Researcher: The target is FliW, a flagellar assembly factor from Bacillales, and the design is a 66-residue minibinder with three helices.

Target sequence: MEEGNTVSATTSVYHFEQGIPGFEHLHHFVFSDLEQELPIKLMQSVDDQEISLLIVNPFFFYPEYEWELSDSAKQELQIQTEQDIEIWSILTMATEPSEATINLLAPLVLNPNQMTGKQLILHDSTYSSRAPLNRT

Starting binder: DFQSILVIALILLVEVAEARRRGLLGLSEEEAEYIEEQLVRIARRAARRMGRRGIRERKRRIFRRR

Modelled complex:
Amino acid sequence: MEEGNTVSATTSVYHFEQGIPGFEHLHHFVFSDLEQELPIKLMQSVDDQEISLLIVNPFFFYPEYEWELSDSAKQELQIQTEQDIEIWSILTMATEPSEATINLLAPLVLNPNQMTGKQLILHDSTYSSRAPLNRT
Amino acid sequence: DFQSILVIALILLVEVAEARRRGLLGLSEEEAEYIEEQLVRIARRAARRMGRRGIRERKRRIFRRR
Repeated sequence: MEEGNTVSATTSVYHFEQGIPGFEHLHHFVFSDLEQELPIKLMQSVDDQEISLLIVNPFFFYPEYEWELSDSAKQELQIQTEQDIEIWSILTMATEPSEATINLLAPLVLNPNQMTGKQLILHDSTYSSRAPLNRT
Repeated sequence: DFQSILVIALILLVEVAEARRRGLLGLSEEEAEYIEEQLVRIARRAARRMGRRGIRERKRRIFRRR
């Protein structure tokens, strides 16, 4: 039982008011560490158990990653300080391990203090939705 | 370089865990656990060597906008 993927009972549920692109009907997600101290998590839908995503801390791989969070996004997510912000990028596995990518164009922004989240699209940036995880 | 080591170890860890869950490794549970533990140790060492000093500063820049 402890493992029966009962991820959930001790994990806080985040609300994504508009879902995420491609899954606009899924509004509740839980996040769990694959392993402590590693910059990777599992993002699982509470509303549809078949939907799970791997996400990584993009700053480990792209320390120069930087963009501006709009005032409307801050209001929507109830962000008041930088301590209200966590940034994650969706990881896509490839046939070759060295070709895995992360979505820098559309980060996940979480407020762990209000349990809100949103996937933003950085329309004015040149960031790739398929940035290589293994840069060189 | 520690970034490349971290990337490779993380990807292998994910792939081993997935293959193990699907029964595709052809290894005993003990062998699979050992391999995963080694990959975790390698990944953690690399991550610690890379440090996290700049991450909080990046959040401030994203929050404050220039």

Where is the site?

Modeller: It spans the target's L34–I40 segment, a helical patch at F59–F61, residues between P63 and I87, the surface around M93, and the L133–T136 tail. All structures and binding changes here are computed, and none is an experimental observation. Each variant is compared with the incumbent, the best design so far.

Researcher: What does R44Y/F63Y do, in binder helices 2 and 3?

Modeller: The predicted effect is strongly negative. Binder R44 forms a salt bridge with target E35, and binder F63 nestles among target K74, I79–E82 and I85. The variant has no reliable placement, so neither tyrosine can be singled out.

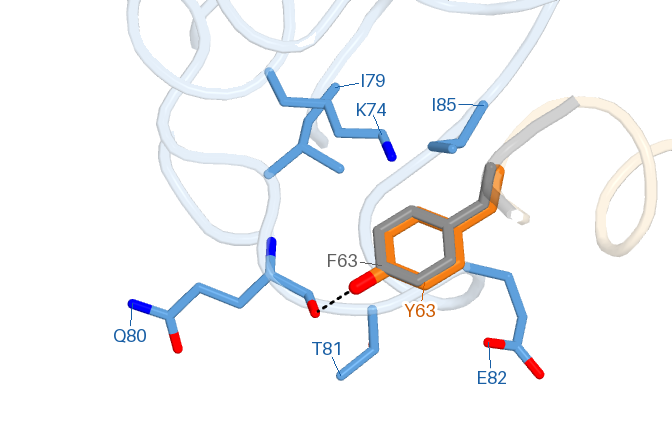
F63Y beside target K74, I79–E82 and I85, with the old side chain gray, the new one orange and target residues blue. In every panel, a dashed line is a polar contact in that particular model; only those that persist from model to model count as bonds in the text.

Researcher: And A43I, in helix 2?

Modeller: The modelled interface deteriorates, and the binding pose becomes uncertain. The alanine rests against target L38, where a branched side chain may not fit.

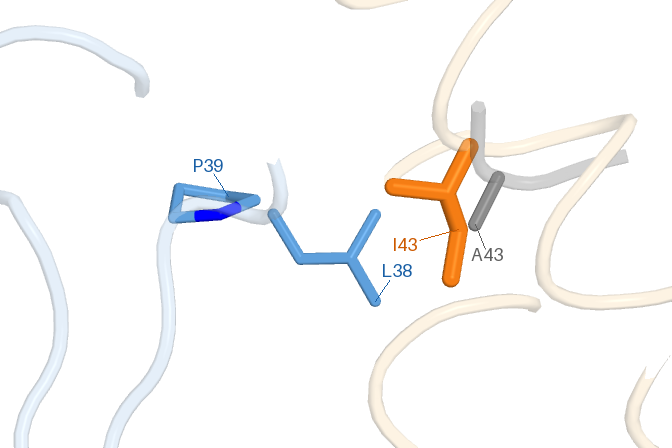
A43I with target L38 and P39.

Researcher: What about A17M, in helix 1?

Modeller: Predicted affinity is higher, making this the incumbent. Alanine has no lasting target contact, whereas methionine reaches target L34, probably burying more hydrophobic surface. Binder V14 also gains target L54.

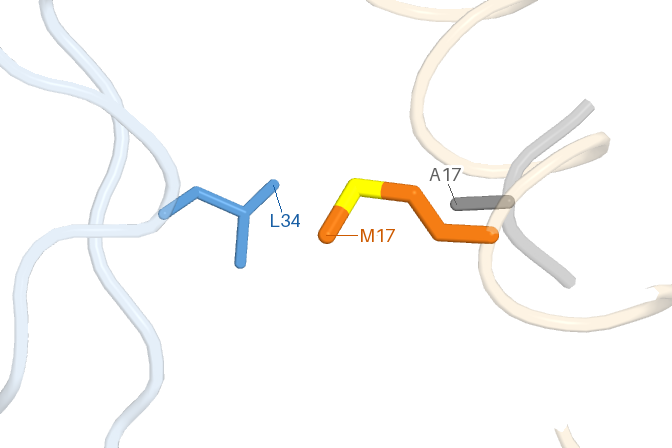
A17M with target L34.

Researcher: How does I8S/R58E fare?

Modeller: It is predicted to be neutral, so the incumbent stays. Serine gives up contact with target S98. Glutamate keeps target F59 but loses arginine's hydrogen bond to the target's P63 backbone. Binder R61 takes over that bond, perhaps compensating.

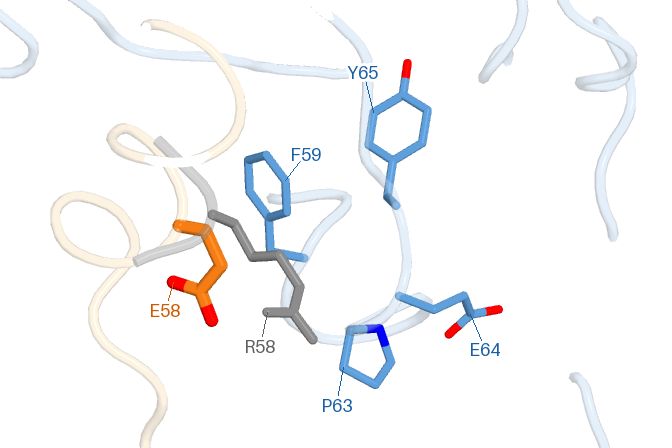
R58E with target F59 and P63–Y65.

Researcher: What of I55V/K59Q, both in helix 3?

Modeller: The modelled interface improves, and both are kept. Valine touches target F59 as well as F60. Lysine hydrogen-bonds to the target backbone at I85; glutamine does so at both I85 and I87, while lying against target F59 and E86. An amide can donate and accept hydrogen bonds, which suits exposed backbone, though the two mutations share the credit.

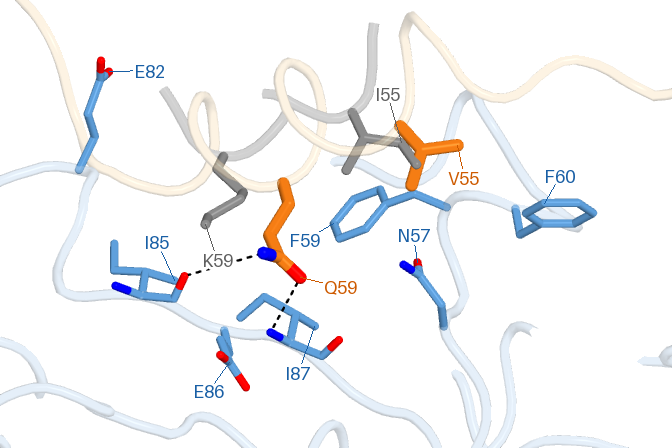
K59Q and I55V with target F59, F60 and I85–I87.

Researcher: And R58Y/Q59L?

Modeller: That pair is predicted to be deleterious and is dropped. Tyrosine still meets target F59 and P63, and leucine touches target I85, but the hydrogen bonds to the target's P63, I85 and I87 backbone disappear. Nonpolar contact apparently cannot replace them.

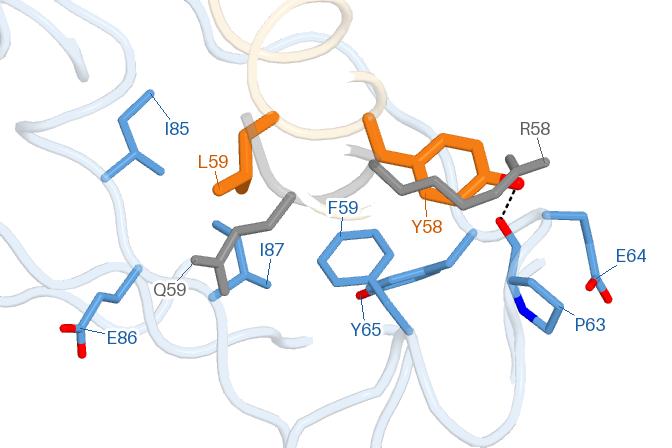
Q59L and R58Y with target F59, P63 and I85–I87.

Researcher: What happens with L10A, in helix 1?

Modeller: Predicted affinity is far lower. Leucine leans on target L38; alanine touches target I40 instead, and binder V7 and I11 lose target N134 and A100, respectively. Removing so much side chain probably leaves a gap and unsettles the helix's position.

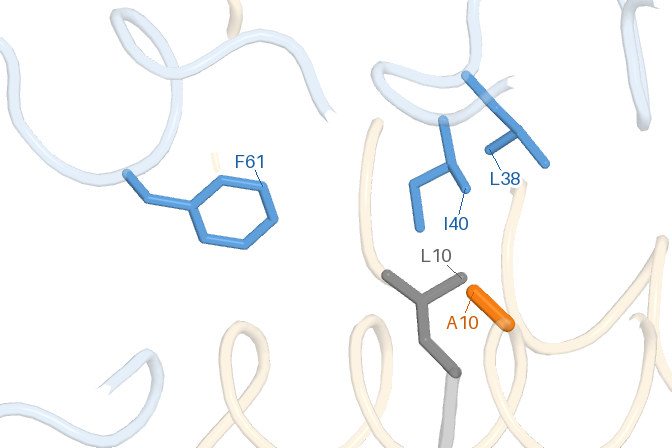
L10A with target L38, I40 and F61.

Researcher: How about S4T/F63L?

Modeller: The predicted effect is negative. Threonine only grazes target N134, losing serine's hydrogen bond. Leucine gains a backbone hydrogen bond to target K74 but lacks the ring's reach to target I79, Q80 and I85. Either loss could be responsible.

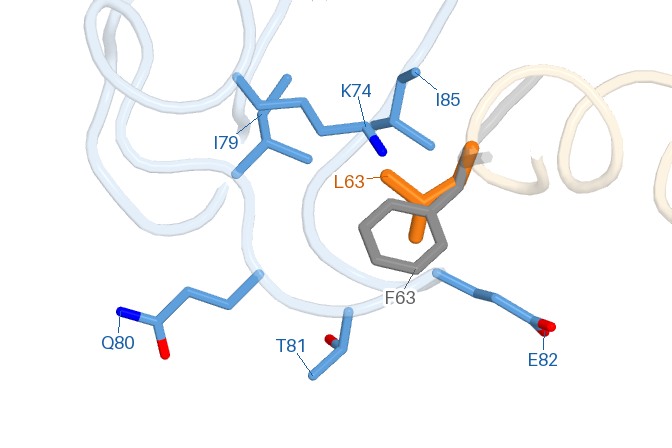
F63L with target K74, I79–E82 and I85.

Researcher: And E15V/R58Q/F63M/R65Q?

Modeller: Together they are predicted to be harmful. Valine scarcely reaches target M93, which glutamate contacts well, and methionine loses target Q80 and E82. Binder Q58 keeps the hydrogen bond to target P63, while binder Q65 merely brushes target E68. The unchanged binder Q59 also lets go of target I87, so the cause is hard to localize.

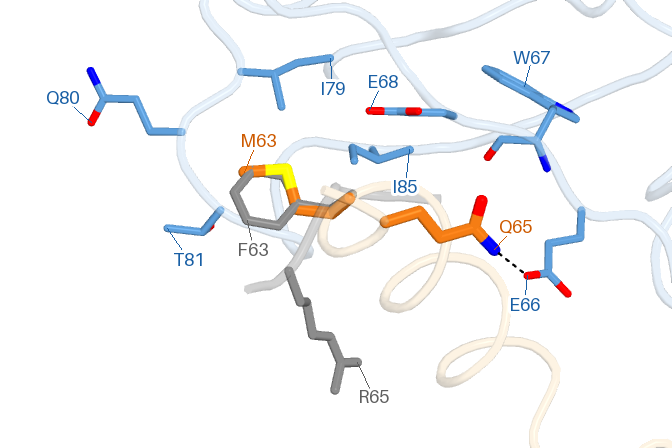
F63M and R65Q with target E66–E68, I79–T81 and I85.

Researcher: What does A43P do?

Modeller: The modelled interface deteriorates. Contact with target L38 fades, and binder L10 loses that residue too. Proline tends to distort helices; with isoleucine also unfavorable, the position seems to suit a small, helix-friendly residue.

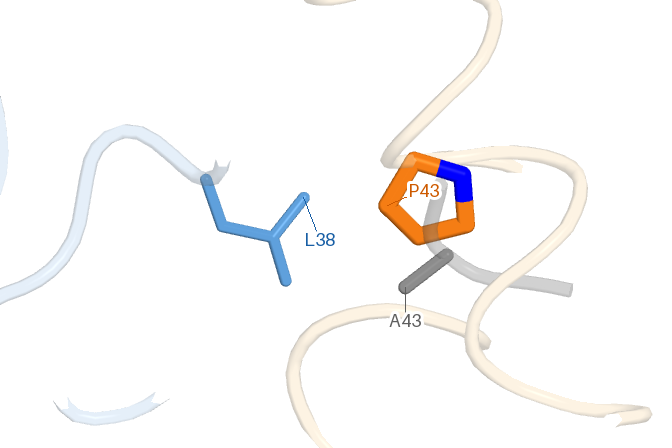
A43P with target L38.

Researcher: What about A47V/I62V, in helices 2 and 3?

Modeller: This variant is predicted to be beneficial and becomes the incumbent. Binder V47 keeps alanine's contact with target F60, offering more nonpolar surface. Binder V62 retains target W67, trades target F59 and E66 for I85 and I87, and restores a backbone hydrogen bond with target L69. The shorter side chain may let the backbones approach, but neither valine is assessed alone.

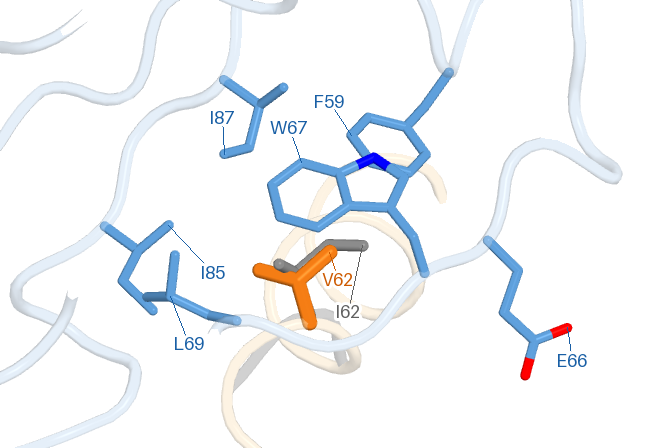
I62V with target F59, E66, W67, L69, I85 and I87.

Researcher: How does V7L/R52F/Q59M/F63E fare?

Modeller: Predicted affinity falls sharply, and no dependable pose emerges. The mutations add bulk beside target L133, remove side chains that hydrogen-bond to the target backbone at F60, I85 and I87, and put a negative charge near target E82. Any of these might contribute.

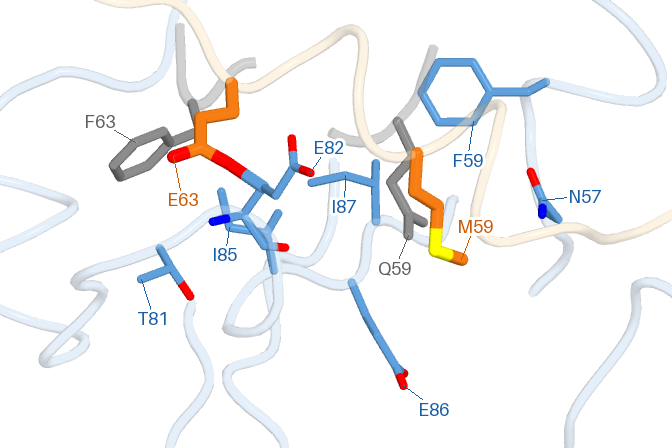
Q59M and F63E with target F59, T81, E82 and I85–I87.

Researcher: And Q59L by itself?

Modeller: It is predicted to be deleterious. Leucine touches target F59 and I87, but its side chain cannot hydrogen-bond to the target's I85 and I87 backbone. Binder V62 loses both isoleucines too. This isolates the value of glutamine, probably through its amide.

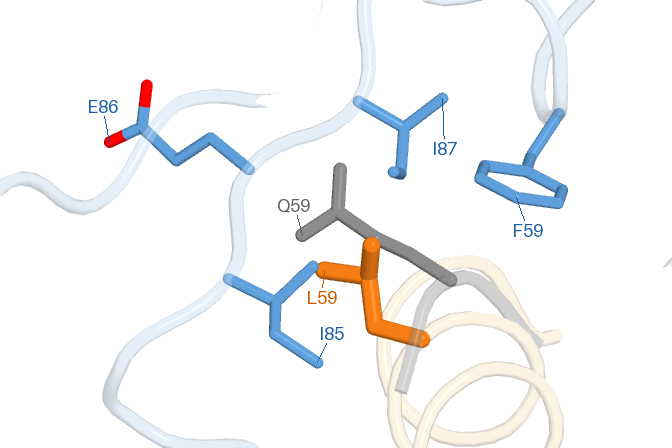
Q59L with target F59 and I85–I87.

Researcher: What of V7A, in helix 1?

Modeller: The predicted effect is positive, and it is carried forward. Alanine keeps target L133 and N134 and adds target F61, while binder L6 gains target P39. A smaller, helix-favoring residue may let helix 1 sit closer.

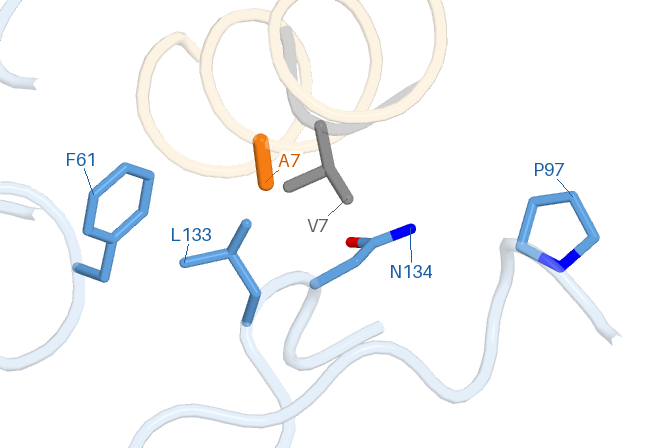
V7A with target F61, P97, L133 and N134.

Researcher: And R44N/V55N?

Modeller: Predicted affinity is lower. Binder N44 loses arginine's salt bridge with target E35 and its hydrogen bond to the target's Q36 backbone. Binder N55 keeps target F60 but loses F59. Asparagine looks too short for the acidic loop and too polar for the aromatic patch, though the effects cannot be separated.

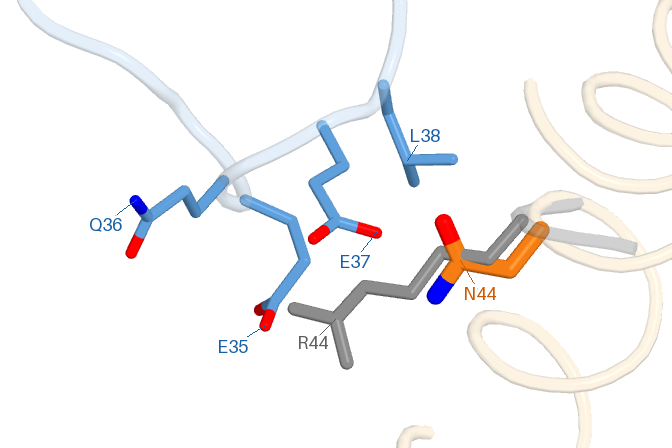
R44N with target E35–L38.

Researcher: What does L10V/F63Y do?

Modeller: The pair is predicted to be harmless, without displacing the incumbent. Valine loses target L38 and only skims I40 and L133. Tyrosine keeps phenylalanine's contacts and adds a hydrogen bond to the target's Q80 backbone, so a gain may offset a loss. Its tolerance here suggests R44Y was the greater problem earlier, although the background differs.

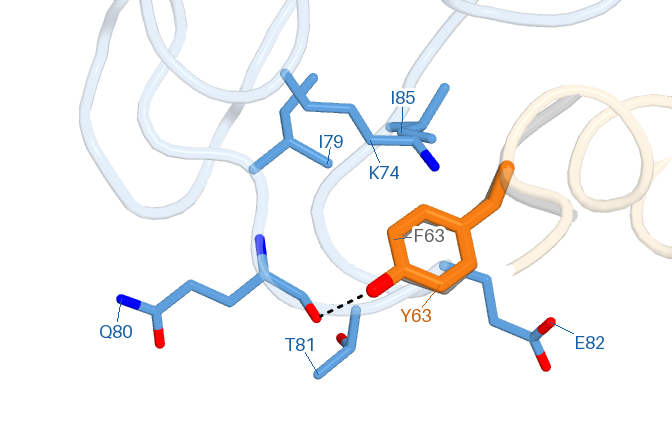
F63Y with target K74, I79–E82 and I85.

Researcher: How about V14G, in helix 1?

Modeller: The modelled interface deteriorates severely. Valine sits against target L54 and M93, and glycine holds neither. The likely costs are an unfilled hydrophobic space and a floppier helix.

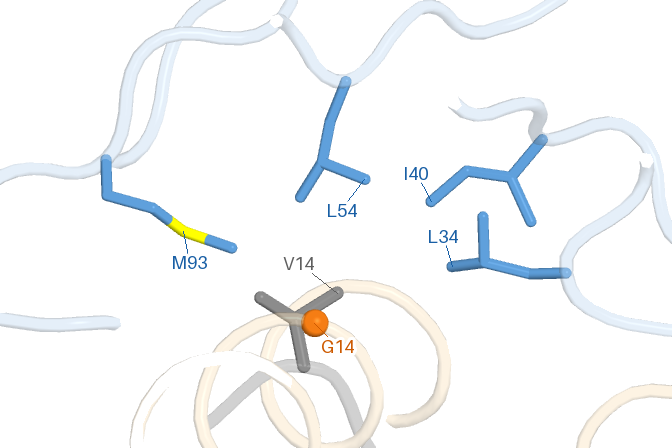
V14G with target L34, I40, L54 and M93.

Researcher: And Q3P/S4N/I8D/M50I?

Modeller: The set is predicted to be helpful and becomes the incumbent. Binder N4 hydrogen-bonds to target T136 and the R135 backbone, where serine makes only glancing contact with the tail. Binder D8 replaces simple contact with target N134 by a hydrogen bond. Proline gives up glutamine's hydrogen bond to the target's F61 backbone, and isoleucine preserves methionine's contact with target F60. Polar pairing with the tail is a plausible explanation, but no mutation is isolated.

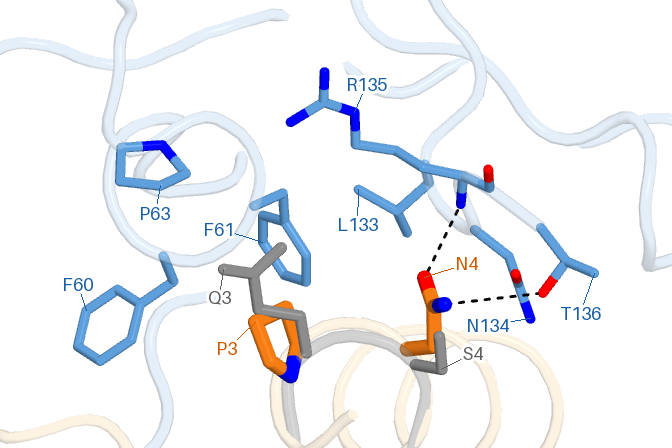
S4N and Q3P with target F60, F61, P63 and L133–T136.

Researcher: What about R64K, in helix 3?

Modeller: Predicted affinity is essentially unchanged, so arginine stays. Lysine keeps the charge but loses the salt bridge with target E82, suggesting that this bridge contributes little.

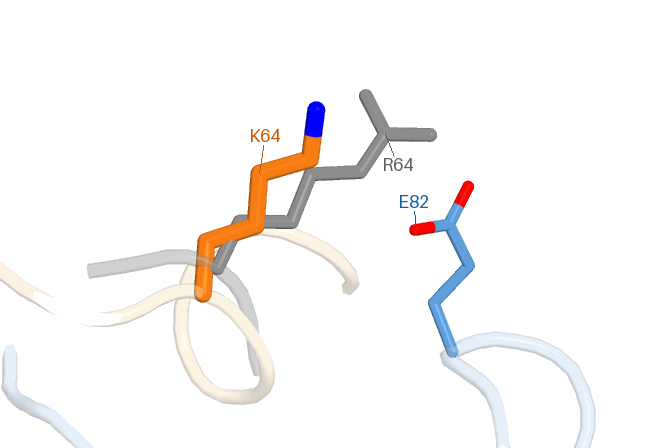
R64K with target E82.

Researcher: Which design comes out best overall?

Modeller: The one combining A17M, I55V/K59Q, A47V/I62V, V7A and Q3P/S4N/I8D/M50I. Its predicted affinity is far higher than the starting binder's, and its interface is modelled with confidence.

Final binder: DFPNILADALILLVEVMEARRRGLLGLSEEEAEYIEEQLVRIARRAVRRIGRRGVRERQRRVFRRR

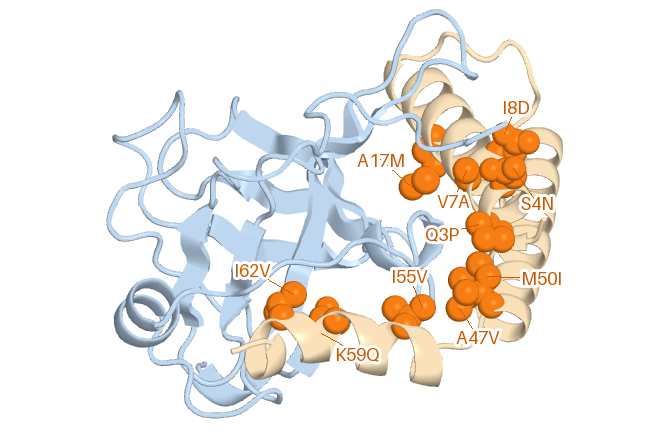
The final complex, with the target pale blue, the binder pale orange and side chains that differ from the start as orange spheres.

Researcher: So what does this target want from a binder?

Modeller: The predictions favor a hydrophobic helix 1 face, with binder L10, V14 and M17 covering target L38, I40, L54, M93 and L34. They favor alanine at binder positions 7 and 43, where space seems tight, and glutamine at 59 to bond with the target's I85 and I87 backbone.

Less certainly, because the evidence comes from combined mutations, they favor an aromatic ring at binder position 63, arginine at 44 against the target's acidic loop, and compact nonpolar residues at 47, 55 and 62 along target F59, F60 and W67. The same caution applies to hydrogen-bonding side chains at binder positions 4 and 8, facing the target's tail.

On the binder, the predictions argue against stripping position 10 to alanine or 14 to glycine, putting isoleucine or proline at 43, and trading the amide at 59 for a purely hydrophobic side chain.